# Varying a nanobody against Dbac_0406

The target is the UPF0235 protein Dbac_0406 from Desulfovibrionales.

Target sequence: MCTDHPVFAGPAKNGGWRLGIWVQPGARKTEVAGLHGDFLKIRVQARAVDNKANSALTVFVSKILGIKASQVVIESGHASRQKNLLLDVEEEPDWKVFSEKALGKP

Starting nanobody, numbered sequentially rather than by an antibody scheme: QVQLVESGGGLVRTGGSLRLSCAASGSGFSISLTKWYRQAPGLQREWIATILSSNYPKYASSVEGRFTGSRENEETVYLYLNNLEPEDTAVYYCEVRFSDDDDDYWGQGTQVTVSS

Predicted starting complex, target first:
Amino acid sequence: MCTDHPVFAGPAKNGGWRLGIWVQPGARKTEVAGLHGDFLKIRVQARAVDNKANSALTVFVSKILGIKASQVVIESGHASRQKNLLLDVEEEPDWKVFSEKALGKP
Amino acid sequence: QVQLVESGGGLVRTGGSLRLSCAASGSGFSISLTKWYRQAPGLQREWIATILSSNYPKYASSVEGRFTGSRENEETVYLYLNNLEPEDTAVYYCEVRFSDDDDDYWGQGTQVTVSS
């Protein structure tokens, strides 16, 4: 059987996994804000879509996955709201666990 | 402007079921995240569920396995309440976020009453 994964995640071409992220800057805290099309919408505390926002995003994702920040690489969209992240992982993430941790507590 | 209306509450016996709905109007944007809360008289509002999608929910332990959230369409979401107990008696609220809006929106609530 094929393993189901969320619309914002897929296997990467050369190993690992890809996340499609839609970044919303200017938030009071970094958090998941839902879906934007096929992308996971994440609010970030940074005021603009820049290196600070990119760092906040990669740290947020790496903590949820329990991996090093260096294992989360922005593949495309460094200056765009629409970003593709590469996850340098050997096994498919548990997307249910990822989602539960990413949604946090209210 | 934007209005959220919860509905589907009512009086049911212990063990019964209800389907709550949260419907948005006037926004022009799709719902991107839904949170459900409840508040019993004299108590603080309690978070019970966060729904990213039907396949990616998160539930409070008090309702997990009994409550199921789903998305009907871009403007309407449901919360299915099963195996209801008197302790589930409360006003139920939805809070939604839209895809292109930075604000959080709340409904006015729908009463659920579970009799023994």

All structures and binding outcomes here are computed predictions, not measurements.

## Trial 1: R97T

The binder's R97, in CDR3, formed a salt bridge with the target's E31 but also lay against the target's R43, another positive charge. In the model, R97T appeared to leave the binder better at binding the target.

T97 only grazed the target's A33, K41 and R43, while hydrogen bonds shifted around the binder's S32 and D102. Relieving the repulsion between the two arginines probably outweighed the lost salt bridge. The change was carried forward.

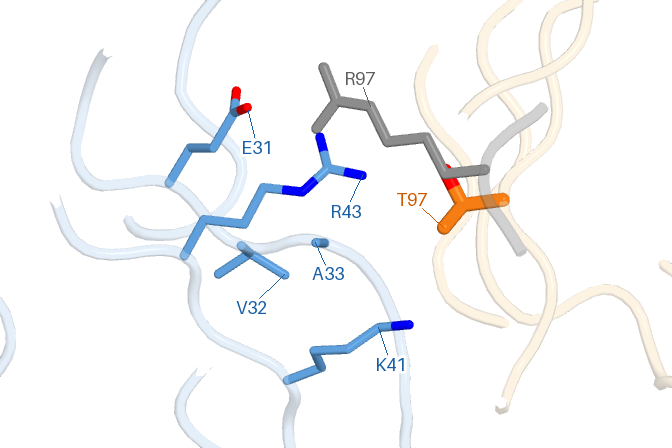
R97T near the target's E31, A33, K41 and R43, with the old side chain in gray, the new one in orange and target residues in blue. Each close-up shows one of several predicted models, with close polar atoms joined by dashes; some don't hold up in repeat predictions, and the text doesn't count them.

## Trial 2: L52A

In CDR2, the binder's L52 packed against the target's G34, L35 and L103. With L52A, the predicted binding ranked far below that of the best design so far.

No reliable pose emerged. Alanine keeps only a methyl group of leucine's branched side chain, so it probably could not fill this nonpolar patch. L52 stayed.

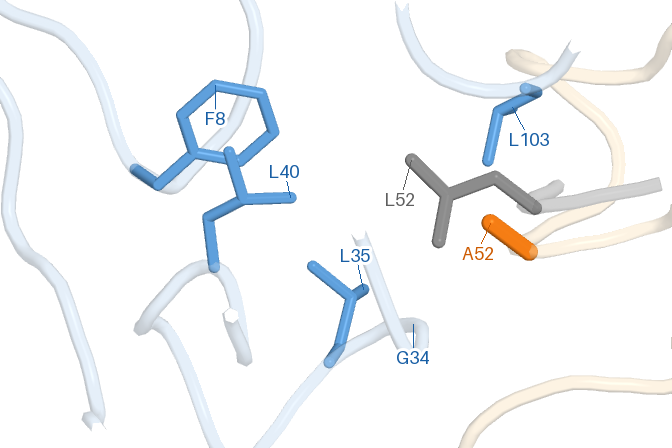
L52A with the target's F8, G34, L35, L40 and L103.

## Trial 3: D102P and D104S

This trial replaced two CDR3 aspartates. D102 rested on the target's Q24, made backbone hydrogen bonds to Q24 and R43, and formed a salt bridge with R81. The binder's D104 paired with the target's R43. With D102P and D104S, the binder was expected to bind much less tightly.

The model could not place it with confidence. The pair removed two negative charges facing arginines, and proline also restricts the backbone and lacks an amide hydrogen to donate. Either change could have been responsible, and neither was kept.

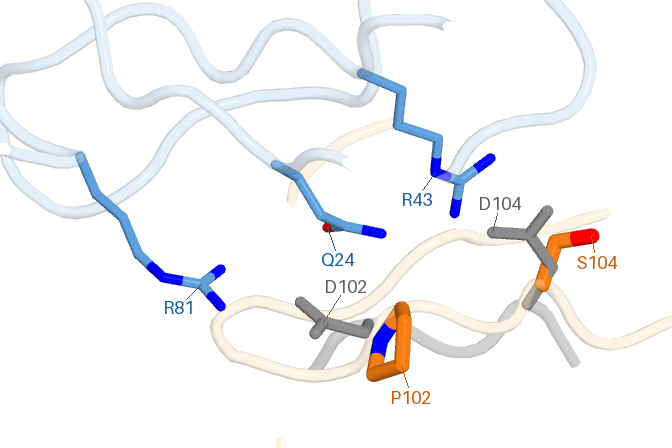
D102P and D104S with the target's Q24, R43 and R81.

## Trial 4: S32F and K58V

The binder's S32, in CDR1, lay against the target's G34 and L35 and hydrogen-bonded to the L35 backbone. K58, in CDR2, touched the target's E100, L103 and G104 and bonded to the backbones of E100 and G104. Together, S32F and K58V appeared to compromise predicted binding severely.

The pose was uncertain. Neither new side chain can replace those hydrogen bonds, and phenylalanine may be too bulky so near the target's backbone. Their effects could not be separated, and both were dropped.

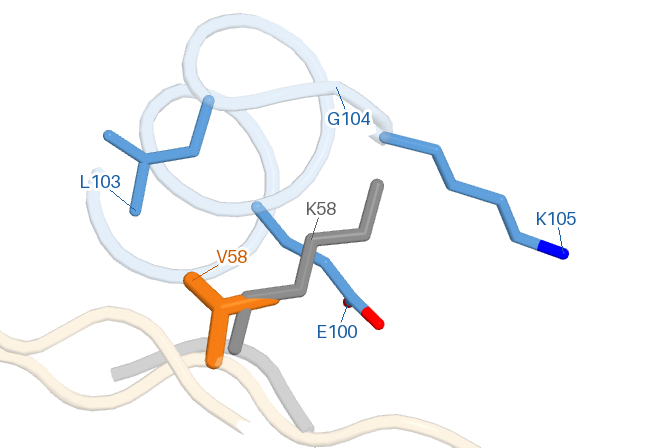
K58V, with the variant laid onto the earlier design's pose, beside the target's E100, L103, G104 and K105.

## Trial 5: S32N and D104G

Here the binder's S32, which bonded to the target's L35 backbone, changed along with D104, the salt-bridge partner of the target's R43. The S32N and D104G variant was predicted to be a far weaker binder than the best design so far.

N32 still packed against the target's G34 and L35 and bonded to the backbones of both A33 and L35. G104 in the binder made no lasting contact, and CDR3 lost backbone hydrogen bonds to the target's H36, K41 and Q24. This suggests that losing the aspartate loosened the loop, although neither change was tested alone. The pair was discarded.

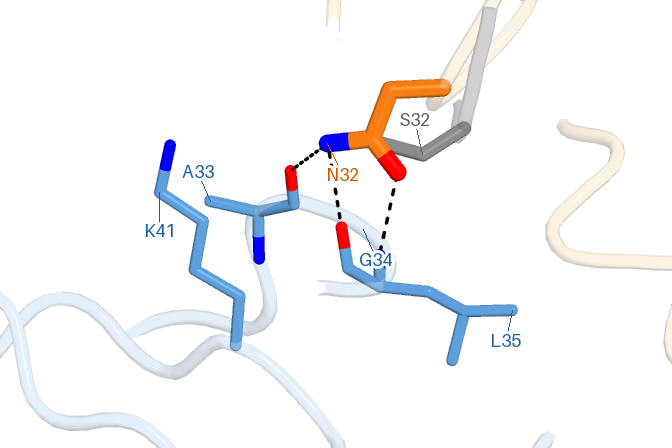
S32N with the target's A33, G34, L35 and K41.

## Trial 6: L52M and Y56N

Both positions lie in CDR2. L52 covered the target's G34, L35 and L103, while Y56 packed against its P6, W95, K96 and S99. In the model, L52M with Y56N appeared to leave the binder much worse at binding the target.

No dependable pose was found. Methionine is nonpolar but shaped differently from leucine, and asparagine lacks the broad ring that suits proline and tryptophan neighbors. Either could have undermined the packing, so the original residues remained.

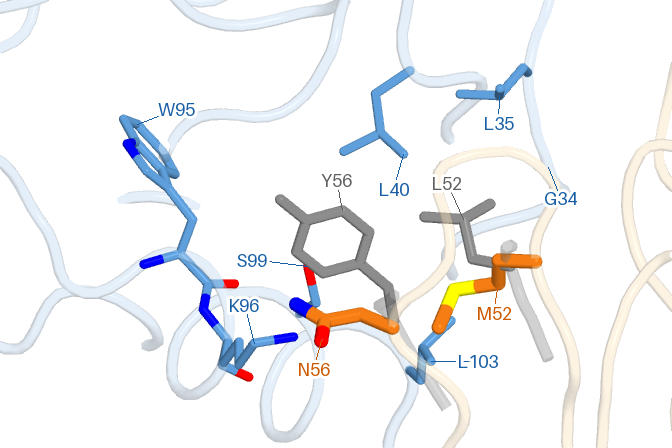
L52M and Y56N, laid onto the earlier design's pose, with the target's G34, L35, W95, K96, S99 and L103.

## Trial 7: T50M

The binder's T50, in CDR2, sat against the target's L103. With T50M, the binder likely ranked far below the best design so far in predicted binding.

Its placement on the target became unclear. Methionine often pairs well with leucine, but its longer chain may not fit where a compact threonine already made contact. T50 was retained.

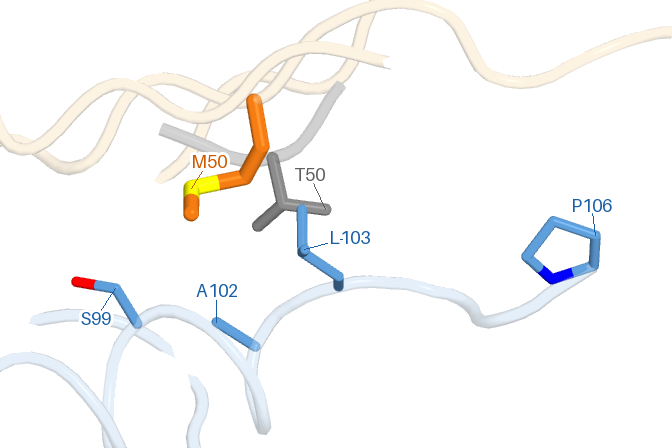
T50M with the target's S99, A102, L103 and P106.

## Trial 8: D102W

This time the binder's D102, which contacted the target's Q24, R43 and R81, changed alone. With D102W, the binder was expected to bind less tightly.

W102 packed against the target's Q24 and P25 and kept the backbone hydrogen bond to R43. The backbone bond to Q24 and the salt bridge with R81 were gone. The added surface apparently did not repay those polar contacts, and D102 stayed.

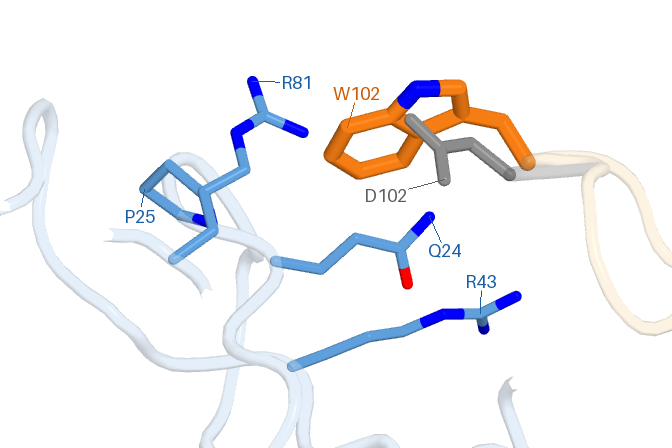
D102W with the target's Q24, P25, R43 and R81.

## Trial 9: L52R

L52R put a long, charged side chain where the binder's leucine met the target's G34, L35 and L103. The calculation suggested that this change greatly compromised binding.

It gave no trustworthy pose. Burying a charge among nonpolar groups is costly, and together with L52A, the result suggests that this site needs both sufficient bulk and hydrophobic character. The change was not kept.

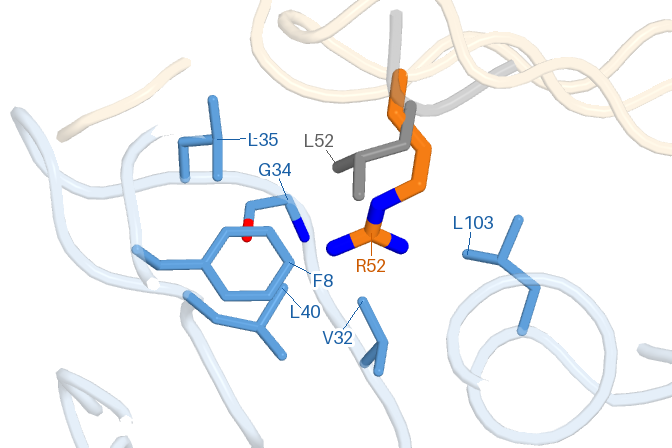
L52R, laid onto the earlier design's pose, with the target's F8, V32, G34, L35, L40 and L103.

## Trial 10: L33Y

In CDR1, the binder's L33 packed against the target's A33 and G34. The L33Y variant was predicted to be a weaker binder than the best design so far.

Y33 kept those contacts and also reached the target's V32 and L103. However, the binder's S32 lost its packing on G34, and its K58 lost a hydrogen bond to the target's G104. The larger ring may have nudged neighboring contacts apart, so touching more residues brought no net benefit. L33 remained.

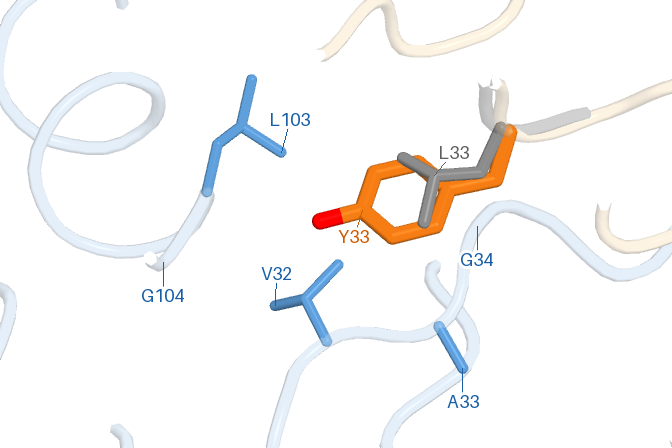
L33Y with the target's V32, A33, G34, L103 and G104.

## Trial 11: N55G

The binder's N55, in CDR2, made a backbone hydrogen bond to the target's K96. In the model, N55G appeared to leave the binder far worse at binding the target.

The complex could not be modeled confidently. The contacts do not explain this, since glycine can make the same backbone bond, though its flexibility might have unsettled the loop. N55 was kept.

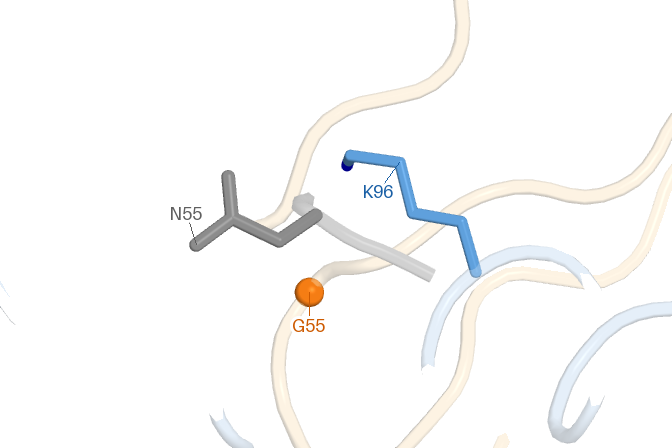
N55G, laid onto the earlier design's pose, beside the target's K96.

## Trial 12: L33N and Y56W

The binder's L33 rested on the target's A33 and G34, and its Y56 lay against the target's P6, W95, K96 and S99. With L33N and Y56W, predicted binding ranked well below the best design so far, a large drop.

No convincing pose resulted. Asparagine made a nonpolar contact polar, while tryptophan enlarged a ring that already had close neighbors. Either might account for the loss, and both were set aside.

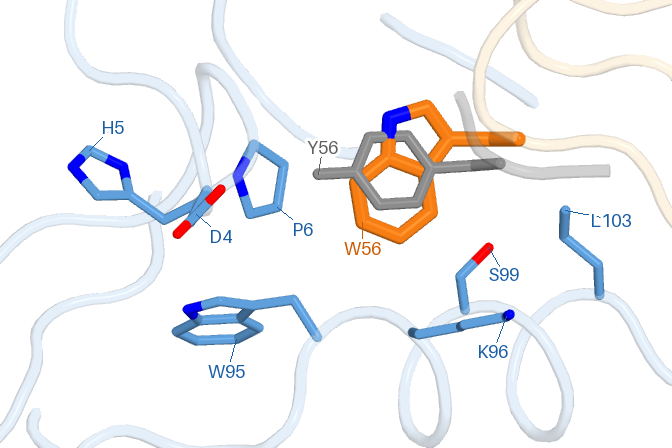
Y56W with the target's P6, W95, K96, S99 and L103.

## Trial 13: D102V

D102V placed a small, branched, nonpolar residue where the binder's aspartate met the target's Q24, R43 and R81. The binder was expected to bind less tightly.

V102 held no stable contact with the target. Nearby, the backbone bond to the target's K41 passed from the binder's D101 to its D100, and CDR1 contacts shifted too. As with tryptophan, losing the charge and part of the hydrogen bonding was the likely cost. D102 again stayed.

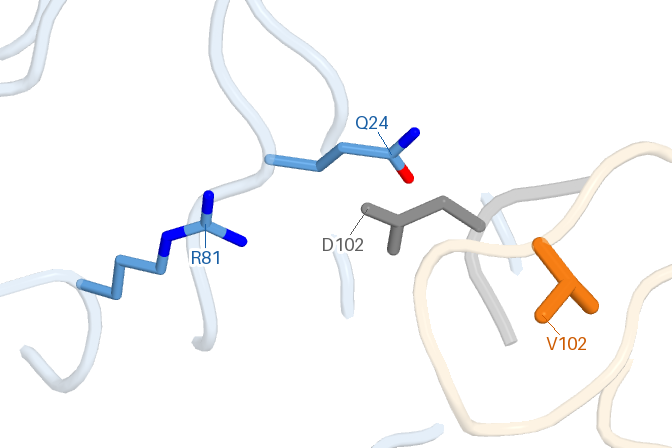
D102V with the target's Q24 and R81.

## Trial 14: S99I

The binder's S99, in CDR3, made a backbone hydrogen bond to the target's H36. According to the prediction, S99I compromised binding.

I99 only brushed the target's L35 and G37. The binder's D100 gained a bond to the G37 backbone, but its F98 lost one to the target's K41, and its K58 lost one to the target's G104. The branched side chain may have shifted the loop while adding little packing. The change was dropped.

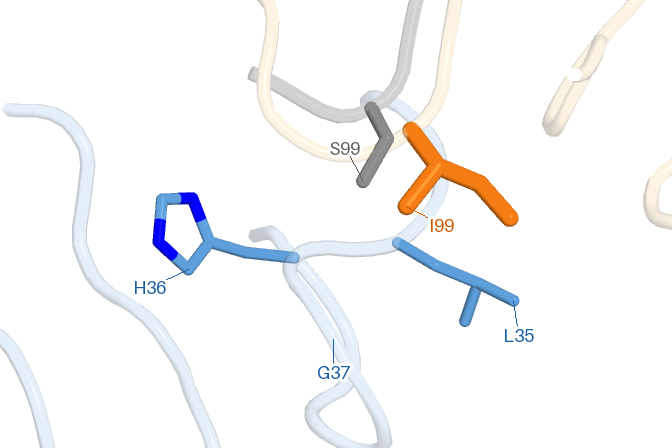
S99I with the target's L35, H36 and G37.

## Trial 15: P57Y and D100M

The binder's P57, in CDR2, scarcely reached the target's L103, and its D100, in CDR3, only skimmed the target's H36. The P57Y and D100M variant was predicted to be a far stronger binder than the best design so far.

M100 packed against H36, whereas Y57 made only glancing contact with the target's S99 and L103. The binder's framework residue W47 gained packing on the target's G104 and K105, and T50 gained a hydrogen bond to the L103 backbone. In exchange, N55 lost its bond to the target's K96, and Y56 stopped packing on the target's K96 and S99.

Methionine plausibly offered the histidine ring a better packing surface, while replacing proline may have let CDR2 settle differently. Neither can take the credit alone. Both were carried forward alongside R97T.

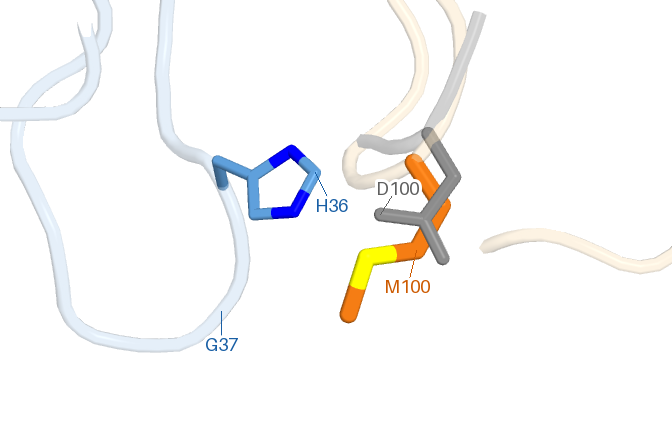
D100M with the target's H36 and G37.

## Trial 16: S32G and D102G

In the updated design, the binder's S32 still lay on the target's G34 and L35, and D102 still engaged its Q24, R43 and R81. In the model, S32G with D102G appeared to leave the binder much worse at binding the target.

G32 hardly touched the target. G102 kept the backbone bonds to Q24 and R43, and the binder's D101 took over the salt bridge with R81. However, its M100 came off the target's H36, its S99 lost a bond to G37, and its K58 lost a salt bridge with the target's E100. Lost side-chain contacts and looser loops may both have contributed. Neither glycine was kept.

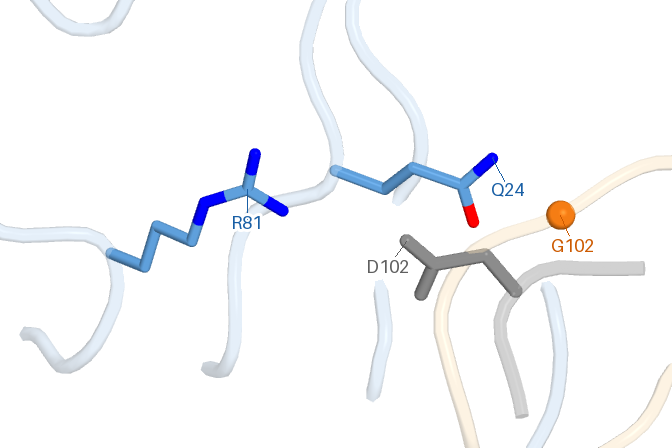
D102G with the target's Q24 and R81.

## Trial 17: K35Y and L52W

The binder's K35, in CDR1, formed a salt bridge with the target's E31 and packed on P106. The binder's L52 now touched the target's F98 as well as G34, L35 and L103. With K35Y and L52W, the binder likely ranked far below the best design so far in predicted binding.

The model did not settle on a pose. Tyrosine gave up the charge pairing, and tryptophan may have overfilled the leucine's site. Either could explain the result, and both were rejected.

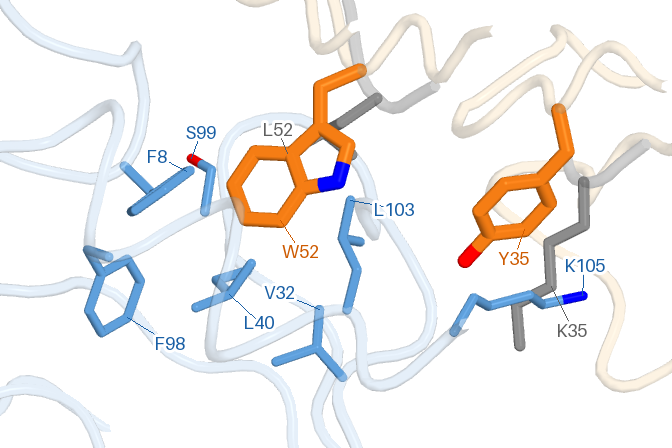
L52W and K35Y with the target's F8, V32, L40, F98, L103 and K105.

## Trial 18: S32L and S99E

These two binder serines bonded to the same stretch of target backbone, S32 to L35 and S99 to G37. With S32L and S99E, the binder was expected to bind far less tightly.

There was no reliable pose to inspect. Both replacements are larger and lack serine's hydroxyl, so crowding or lost hydrogen bonds at either site could be the cause. Both serines stayed.

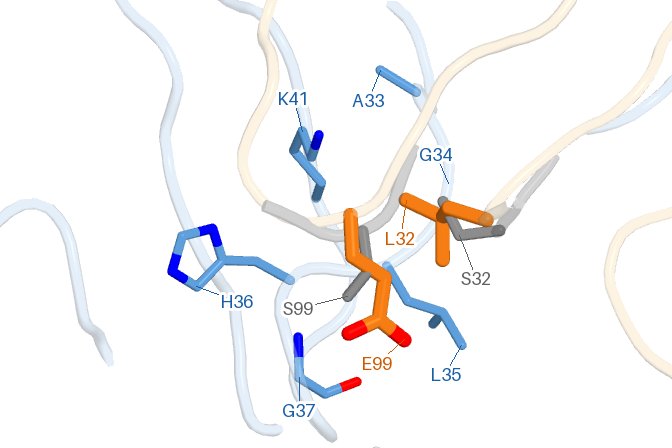
S32L and S99E, laid onto the earlier design's pose, with the target's A33, G34, L35, H36, G37 and K41.

## Trial 19: Y57F

Y57F removed the hydroxyl from a binder residue that only grazed the target's S99 and L103. In the prediction, the change appeared to be about neutral for binding.

F57 made the same light contacts, suggesting that the hydroxyl contributed little. With no clear gain, Y57 was retained.

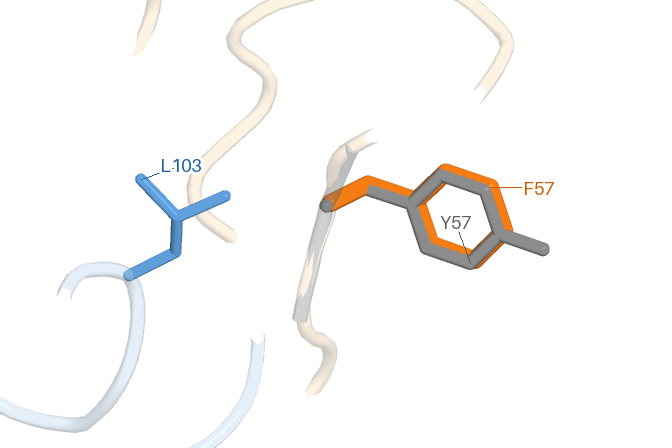
Y57F beside the target's L103.

## The resulting design

The best design overall came from trial 15 and carried R97T, P57Y and D100M. It was predicted to bind far better than the starting nanobody, with a confidently modeled interface.

Final sequence: QVQLVESGGGLVRTGGSLRLSCAASGSGFSISLTKWYRQAPGLQREWIATILSSNYYKYASSVEGRFTGSRENEETVYLYLNNLEPEDTAVYYCEVTFSMDDDDYWGQGTQVTVSS

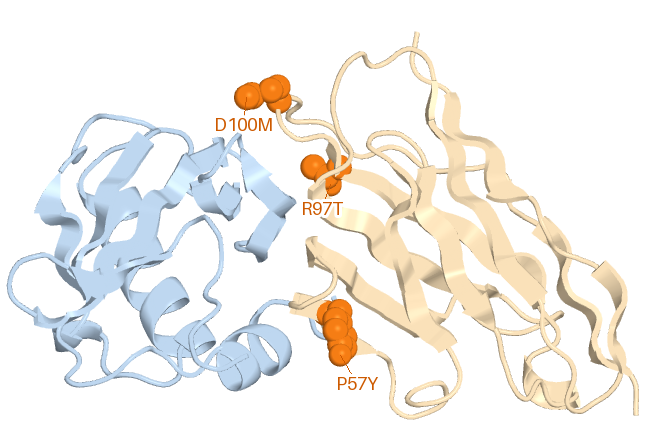
The whole final complex, with the target in pale blue, the binder in pale orange and side chains that differ from the start as orange spheres.

## What this target wants from a binder

The predictions favor closely fitted nonpolar contacts around the target's G34, L35 and L103. On the binder, that means leucines at 33 and 52 and a compact threonine at 50, flanked by W47 on the target's G104 to P106 and Y56 on its P6, W95 and F98. Extra bulk at binder positions 33 and 50 was unfavorable, as was shrinking or charging position 52.

They also favor complementary charges: the binder's D102 and D104 facing the target's R81 and R43, and its K35 and K58 facing the target's E31 and E100. The evidence is clearest for D102, since the others changed only in pairs. At binder position 97, threonine was preferred to an arginine pressed against the target's R43.

Small serines at binder positions 32 and 99 suit the target's backbone at L35 and G37, while the CDR3 backbone bonds to its Q24, K41 and R43. Methionine at binder position 100 was favored in combination with an aromatic residue at 57, two sites that had previously made little contact. The predictions argue against glycine at 55 and against trading established polar contacts for more nonpolar surface.